The target was human small ribosomal subunit protein uS3m: KNRAARVRVSKGDKPVTYEEAHAPHYIAHRKGWLSLHTGNLDGEDHAAERTVEDVFLRKFMWGTFPGCLADQLVLKRRGNQLEICAVVLRQLSPHKYYFLVGYSETLLSYFYKCPVRLHLQTVPSKVVYKYL

The starting binder was a nanobody, numbered sequentially along its chain: EVQLLESGGGEVQPGGSLRLSCAASGFTSGYSVESWYRQAPGKQREWVSVITQGGKTDYAESVKGRFTISRDNAKNTLYLQMSSLRAEDTAVYYCAKMQYDPNGRPYEYWGQGTLVTVKP

Backbone model:
Amino acid sequence: KNRAARVRVSKGDKPVTYEEAHAPHYIAHRKGWLSLHTGNLDGEDHAAERTVEDVFLRKFMWGTFPGCLADQLVLKRRGNQLEICAVVLRQLSPHKYYFLVGYSETLLSYFYKCPVRLHLQTVPSKVVYKYL
Amino acid sequence: EVQLLESGGGEVQPGGSLRLSCAASGFTSGYSVESWYRQAPGKQREWVSVITQGGKTDYAESVKGRFTISRDNAKNTLYLQMSSLRAEDTAVYYCAKMQYDPNGRPYEYWGQGTLVTVKP
Repeated sequence: KNRAARVRVSKGDKPVTYEEAHAPHYIAHRKGWLSLHTGNLDGEDHAAERTVEDVFLRKFMWGTFPGCLADQLVLKRRGNQLEICAVVLRQLSPHKYYFLVGYSETLLSYFYKCPVRLHLQTVPSKVVYKYL
Repeated sequence: EVQLLESGGGEVQPGGSLRLSCAASGFTSGYSVESWYRQAPGKQREWVSVITQGGKTDYAESVKGRFTISRDNAKNTLYLQMSSLRAEDTAVYYCAKMQYDPNGRPYEYWGQGTLVTVKP
């Protein structure tokens, strides 16, 4: 029989990474420390634009590497260069990861009109942040 | 019809050299990544080398310094120059190409392989 009000399902045993646990729009609250750029400095212009960029970049990585992100994403803005540092699972063949990196760097460079570098490191398993 | 056709395999003595070729046909121009893999008898296929669209190369540690990947875009041919060959390099070598198909989906294409035997 259907339980009258609702079903609450939580086993507290599902391991999740930090990126899985926090949606990209949590930049201001929970992910801002993973974004390294001058837009966080007092008196700097364009803080809102940098925040929107951070959200988009995290969504882009989530969509481009679905289920592959093993740890927190670190976003760096160094001069005119955008760097994305990610740890990915060692589950696809190496040429697939090279393909996705090149695709991502090319597309984002055109979109933002600046050089974009992806720095990937592969690991055998996800870095557990907590259990749900 | 798209095809990848490896050639250049054969028998060689330890310390010897071979150059493998992989002729690509039927592919449209576009973003791609090309690579070499190998599979020794009774073992899993392992990555050997990769070359990106922009010409960046990388190699497995076991072959670094001995193998060189290159590409001739005018001939649509991928090469693997192998030198200082060892018995453990004996395997069937495969070329692979990853490219978007006409529907915009990434597809992985493989050749049939060419056998390299390093006789002790």

All structures and effects on binding described here are computational predictions, not measurements.

The first step made the substitution A96S in the binder's CDR3, and the model expected binding to be unaltered. Both alanine and serine only grazed target H95. Binder Y37 gained a hydrogen bond to target S93 without evident benefit, and the starting design remained the parent sequence.

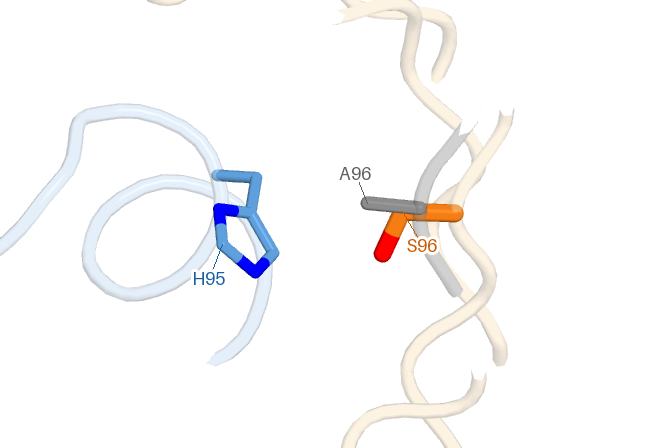
A96S beside target H95, with the old side chain in gray, the new one in orange and the target in blue. Dashes in these pictures mark polar contacts in a single prediction; some don't hold up in repeat predictions, and the text doesn't count them.

When V33H in CDR1 and V50R in CDR2 were applied together, predicted binding fell sharply. The two valines had covered target H95, Y98 and F99, and the variant could not be placed reliably. Larger, polar side chains probably suited this aromatic surface poorly, though neither substitution could be blamed alone.

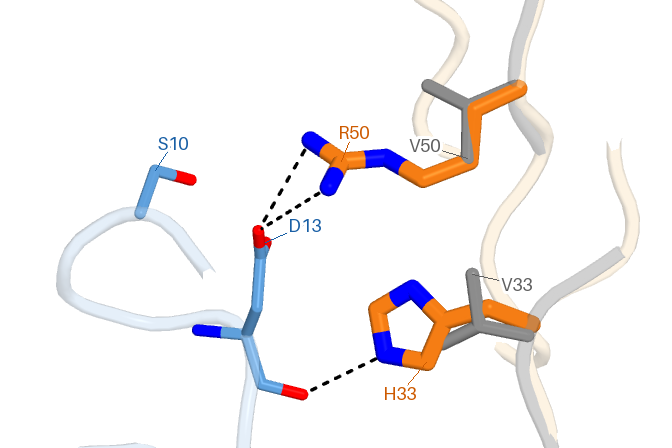
V33H and V50R with target S10 and D13, the old binder overlaid on the new pose.

Next came D58S in CDR2, with no predicted change in affinity. Serine kept both the hydrogen bond and the packing that aspartate had made with target Y98, suggesting that the negative charge was dispensable. The parent sequence was retained.

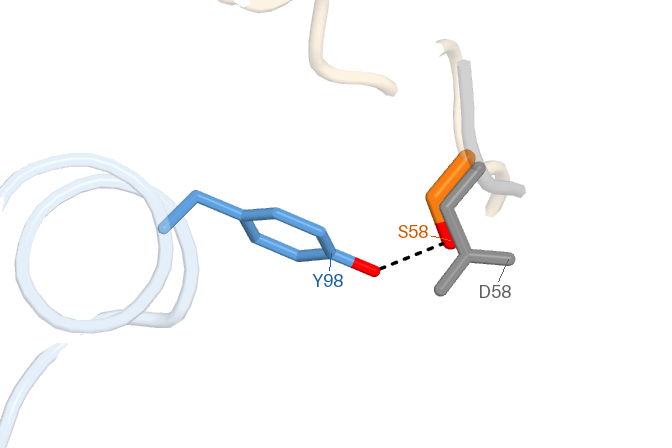
D58S beside target Y98.

Given V50I in CDR2 and Y100L in CDR3, the model expected about the same binding. Isoleucine still met target H95 and Y98, and leucine, like tyrosine, lay against target F99 and Y103. These aliphatic replacements apparently preserved the packing, but neither was kept.

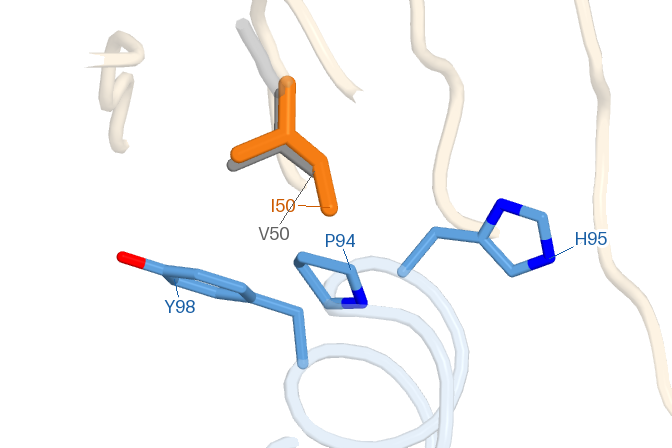
V50I with target P94, H95 and Y98.

With D58M in CDR2 and Q99W in CDR3 applied, predicted binding went down. Binder D58 had hydrogen-bonded to target Y98, while binder Q99 had only brushed target F99. The variant's placement was too uncertain to show which substitution was responsible.

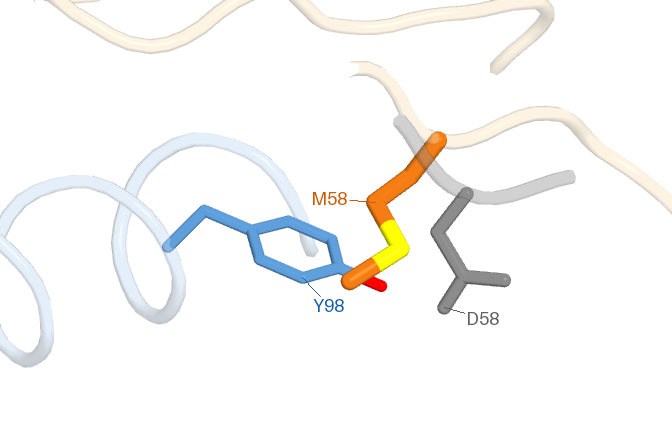
D58M beside target Y98.

For the CDR3 pair A96E and E108Q, the predicted outcome was a large loss of affinity. Binder A96 had lightly touched target H95, and binder E108 had formed a hydrogen bond with that histidine and a salt bridge with target K96. No dependable pose emerged. Removing the salt bridge, crowding the histidine with a new carboxylate, or both may have been the cause.

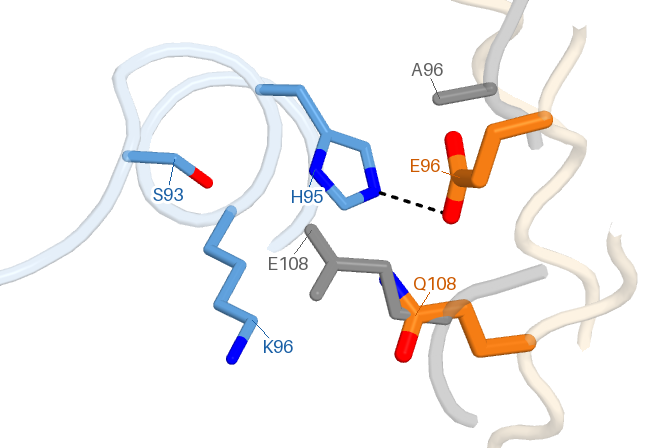
E108Q and A96E with target S93, H95 and K96.

Given Y31N in CDR1 and D58L in CDR2, the model expected greatly diminished binding. Binder Y31 had rested on target F99, G102 and Y103 and hydrogen-bonded to the F99 backbone, while binder D58 had bonded to target Y98. The new complex was uncertain. Asparagine probably could not cover the same surface as the tyrosine ring, but its effect was not isolated.

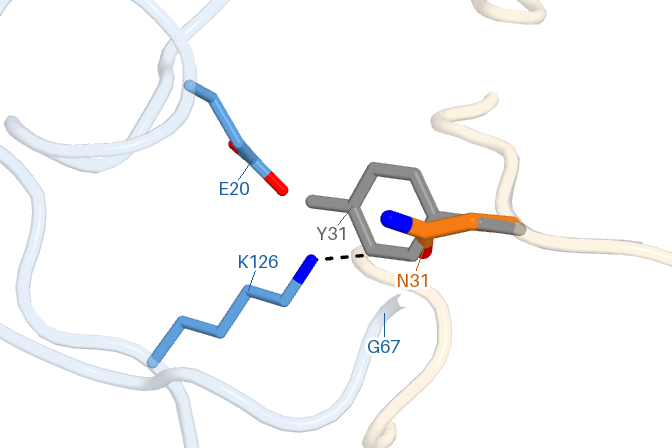
Y31N with target E20, G67 and K126, the old binder overlaid on the new pose.

When P106L was applied to CDR3, predicted binding stayed flat. Leucine made fuller contact with target F99 than proline had. Binder S35 and E108 gained hydrogen bonds, but binder K56 came near the like-charged target R117. These effects may have cancelled, and proline was retained.

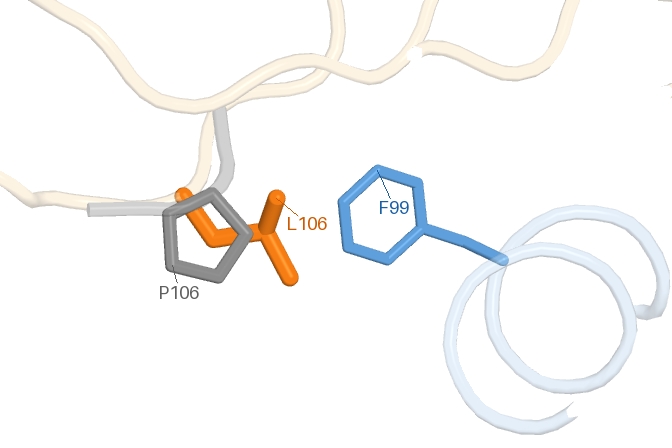
P106L beside target F99.

The next step combined Y100M and G104F in CDR3, for a slight predicted gain of affinity. Methionine kept the tyrosine's contacts with target F99 and Y103, and neither residue at binder position 104 touched the target consistently. The contacts did not explain the gain or assign it to either substitution. Both entered the parent sequence.

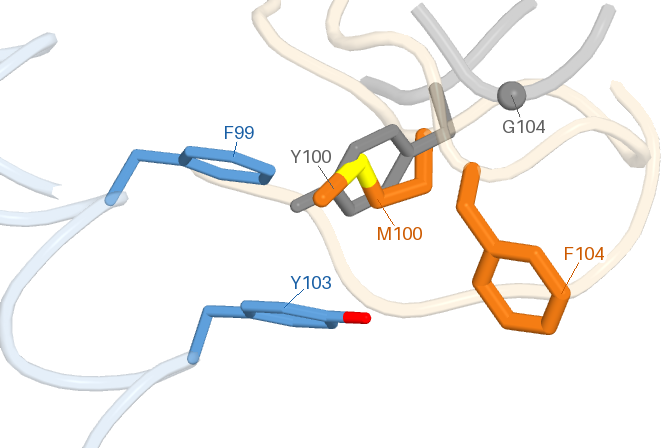
Y100M and G104F with target F99 and Y103.

Given D58I in CDR2 and F104L in CDR3, the model expected binding like that of the new parent sequence. Isoleucine stayed against target Y98 without the hydrogen bond, and binder position 104 still had no stable contact. Binder V33 lost some packing at no apparent net cost. Neither substitution was kept.

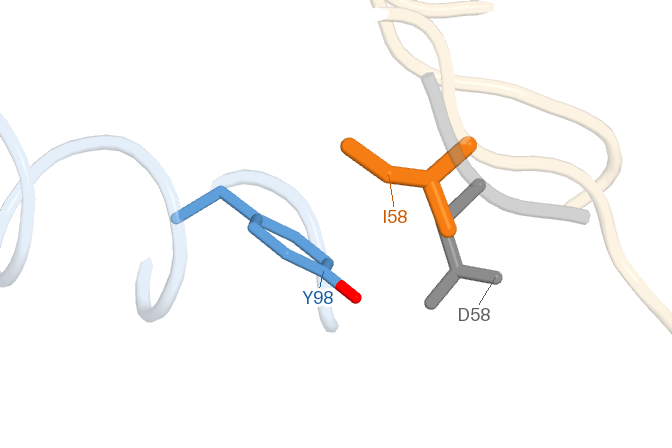
D58I beside target Y98.

When T28I was applied to CDR1, predicted binding went up. Neither threonine nor isoleucine contacted the target steadily, but CDR3 engaged more fully. Binder M100 reached target T106, and binder F104 gained a backbone hydrogen bond to target Y103 and contact with target L107. The effect was presumably indirect, perhaps through loop positioning. T28I was carried forward.

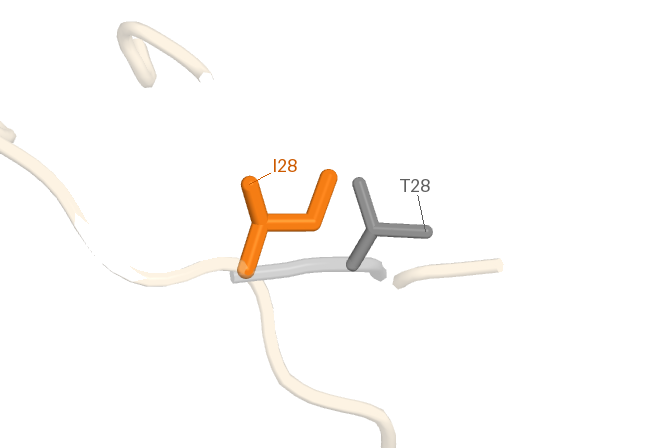
T28I, with no target residue near enough to draw.

For the CDR3 reversion F104G, the prediction was no change in affinity. Glycine gave up the phenylalanine's backbone hydrogen bond to target Y103 and its packing against target L107 and Y110. Those contacts therefore seemed to contribute little, although F104 stayed in the parent sequence.

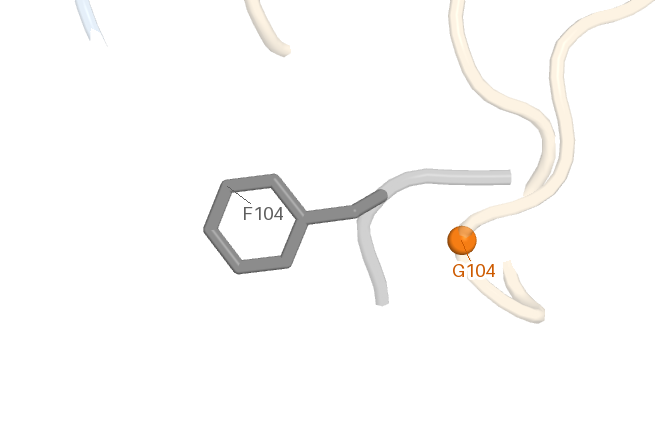
F104G, with the old binder overlaid on the new pose and no target residue near enough to draw.

Given D58V in CDR2, the model expected unaltered binding. Valine lost the hydrogen bond to target Y98 but still lay against that residue. Together with the serine result, this suggested that binder position 58 needed neither a charge nor a hydrogen bond. Aspartate was retained.

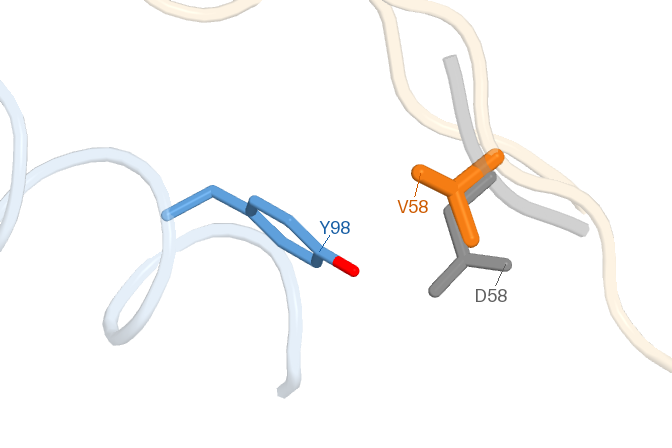
D58V beside target Y98.

With M100L applied to CDR3, predicted binding fell. Methionine had spanned target F99, Y103 and T106, whereas leucine reached only F99. Binder Y31 gained contacts, but binder S35, V50 and K56 lost others. Leucine had been tolerated earlier alongside V50I, when it still touched target Y103, so its fit probably depended on the surrounding sequence.

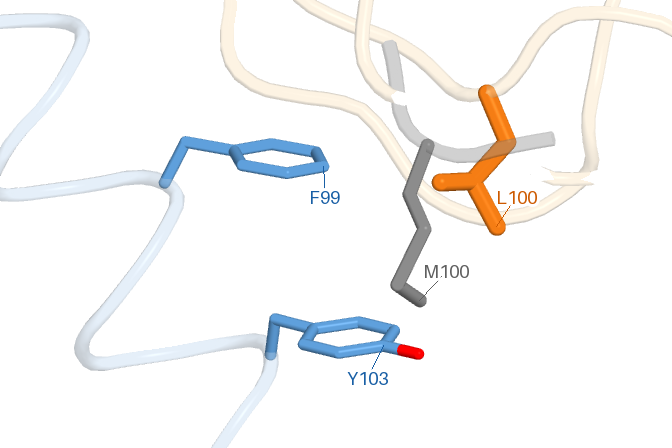
M100L with target F99 and Y103, the old binder overlaid on the new pose.

The CDR1 pair Y31A and S35Q followed, with a large predicted loss of affinity. Binder Y31 had covered target F99 and G102, and binder S35 had sat against target H95. The variant had no reliable placement. Loss of the aromatic ring and crowding by the longer glutamine were both plausible causes.

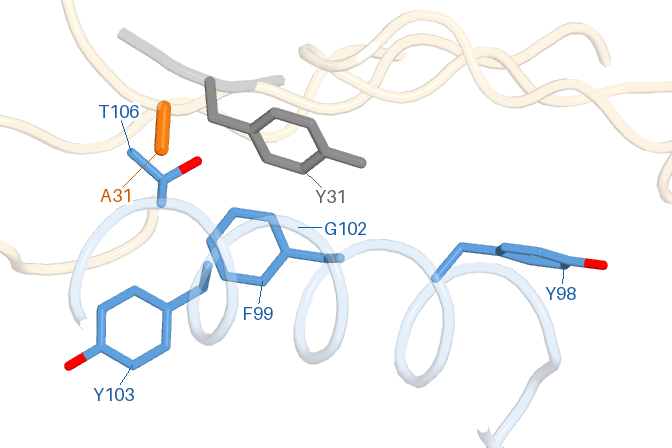
Y31A with target Y98, F99, G102, Y103 and T106.

Given V33M in CDR1, the model expected diminished binding. Methionine kept the valine's contacts with target Y98 and F99 and also reached target H95. That histidine gained a hydrogen bond with binder S35 but lost one with binder Y37, along with its contact with binder V50. The longer side chain may have crowded a site that valine already filled.

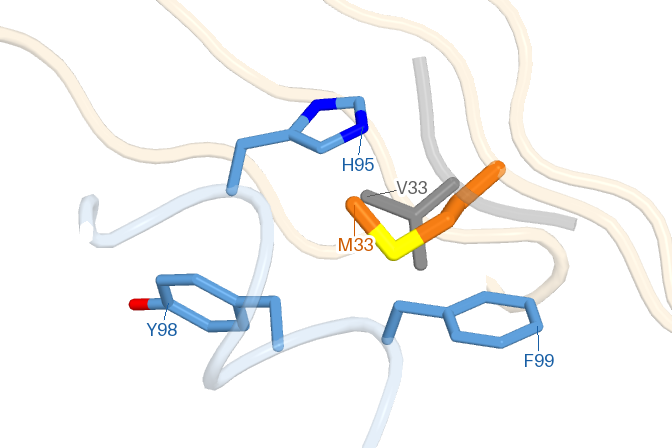
V33M with target H95, Y98 and F99.

When M100I was applied to CDR3, predicted binding held level. Isoleucine lost the methionine's contact with target T106, which binder F104 picked up, but still bridged target F99 and Y103. That bridge appeared to be the more important feature. Methionine was retained.

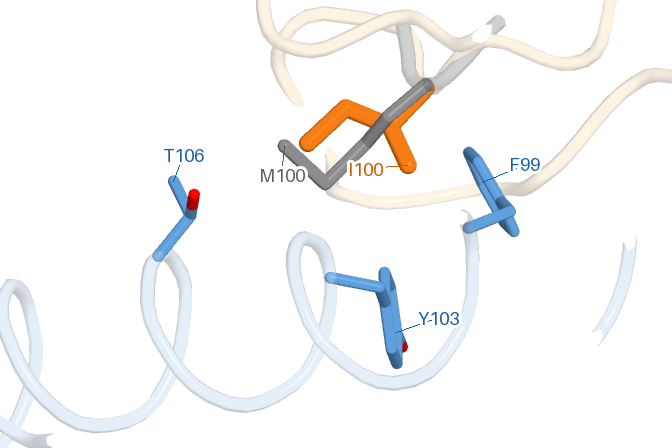
M100I with target F99, Y103 and T106.

For M98K in CDR3, the predicted outcome was a gain of affinity. Lysine kept the contacts with target H95 and F99, presumably through its aliphatic stem, and dropped the one with target K96. Binder S35 gained a hydrogen bond to target H95, while binder Y37 lost its bond and binder V50 its contact there. The same shifts had accompanied V33M, so they did not explain the gain. M98K joined the parent sequence.

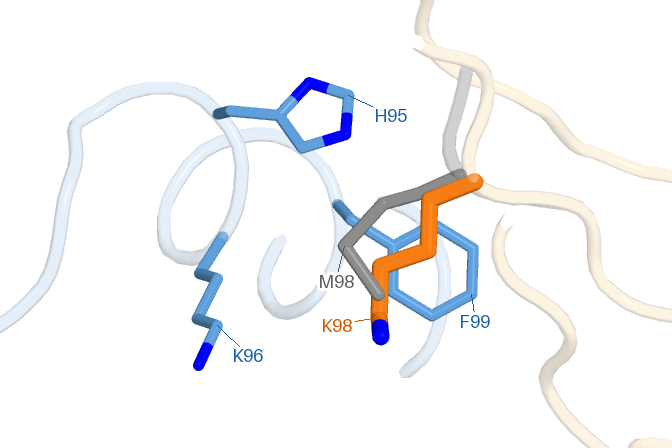
M98K with target H95, K96 and F99.

Given K56P in CDR2, the model expected weaker binding. Lysine had leaned on target Y98, whereas proline made no lasting contact, and binder E108 lost its hydrogen bond to target H95. Proline probably lacked the reach and may also have constrained the loop. The substitution was discarded.

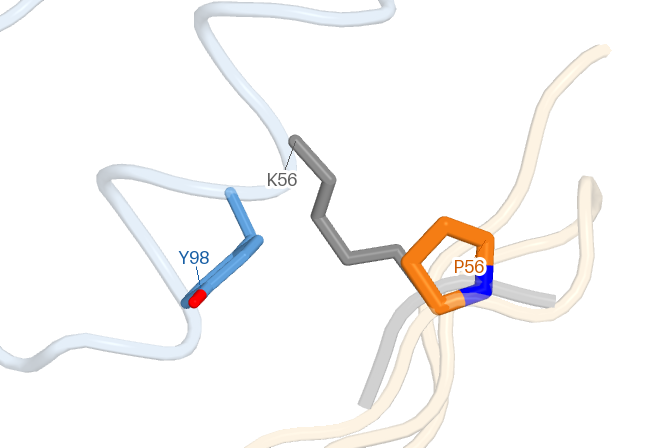
K56P beside target Y98.

The best design carried T28I, M98K, Y100M and G104F. It was predicted to bind far better than the starting nanobody, with moderate confidence in the modelled interface.

Its sequence was: EVQLLESGGGEVQPGGSLRLSCAASGFISGYSVESWYRQAPGKQREWVSVITQGGKTDYAESVKGRFTISRDNAKNTLYLQMSSLRAEDTAVYYCAKKQMDPNFRPYEYWGQGTLVTVKP

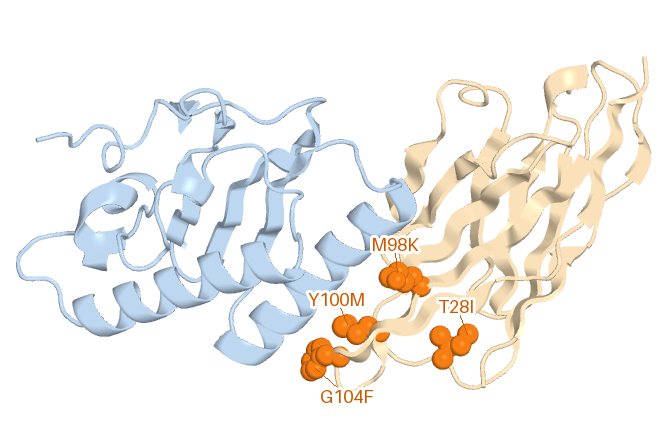
The final complex, with the target in pale blue, the binder in pale orange and side chains that differ from the start as orange spheres.

Overall, the predictions favored a binder that covered the helical, largely aromatic surface formed by target H95, Y98, F99 and Y103. Binder S35, Y37, K98 and E108 surrounded target H95, and binder V33, V50, T52, K56 and D58 met target Y98. On the binder, position 100 did best with a hydrophobic side chain bridging target F99 and Y103, such as methionine or isoleucine. Single substitutions favored lysine over methionine at 98, compact valine over methionine at 33, and isoleucine over threonine at 28, outside the direct interface. Binder position 58 accepted serine or valine, and 104 accepted glycine despite the lost contacts.

The predictions disfavored proline at binder position 56, and leucine at 100 when it failed to reach target Y103. With less certainty, because the substitutions came in pairs, they also favored keeping the binder's aromatic Y31, small S35, nonpolar V50 and acidic E108, and avoiding glutamate at 96 and tryptophan at 99.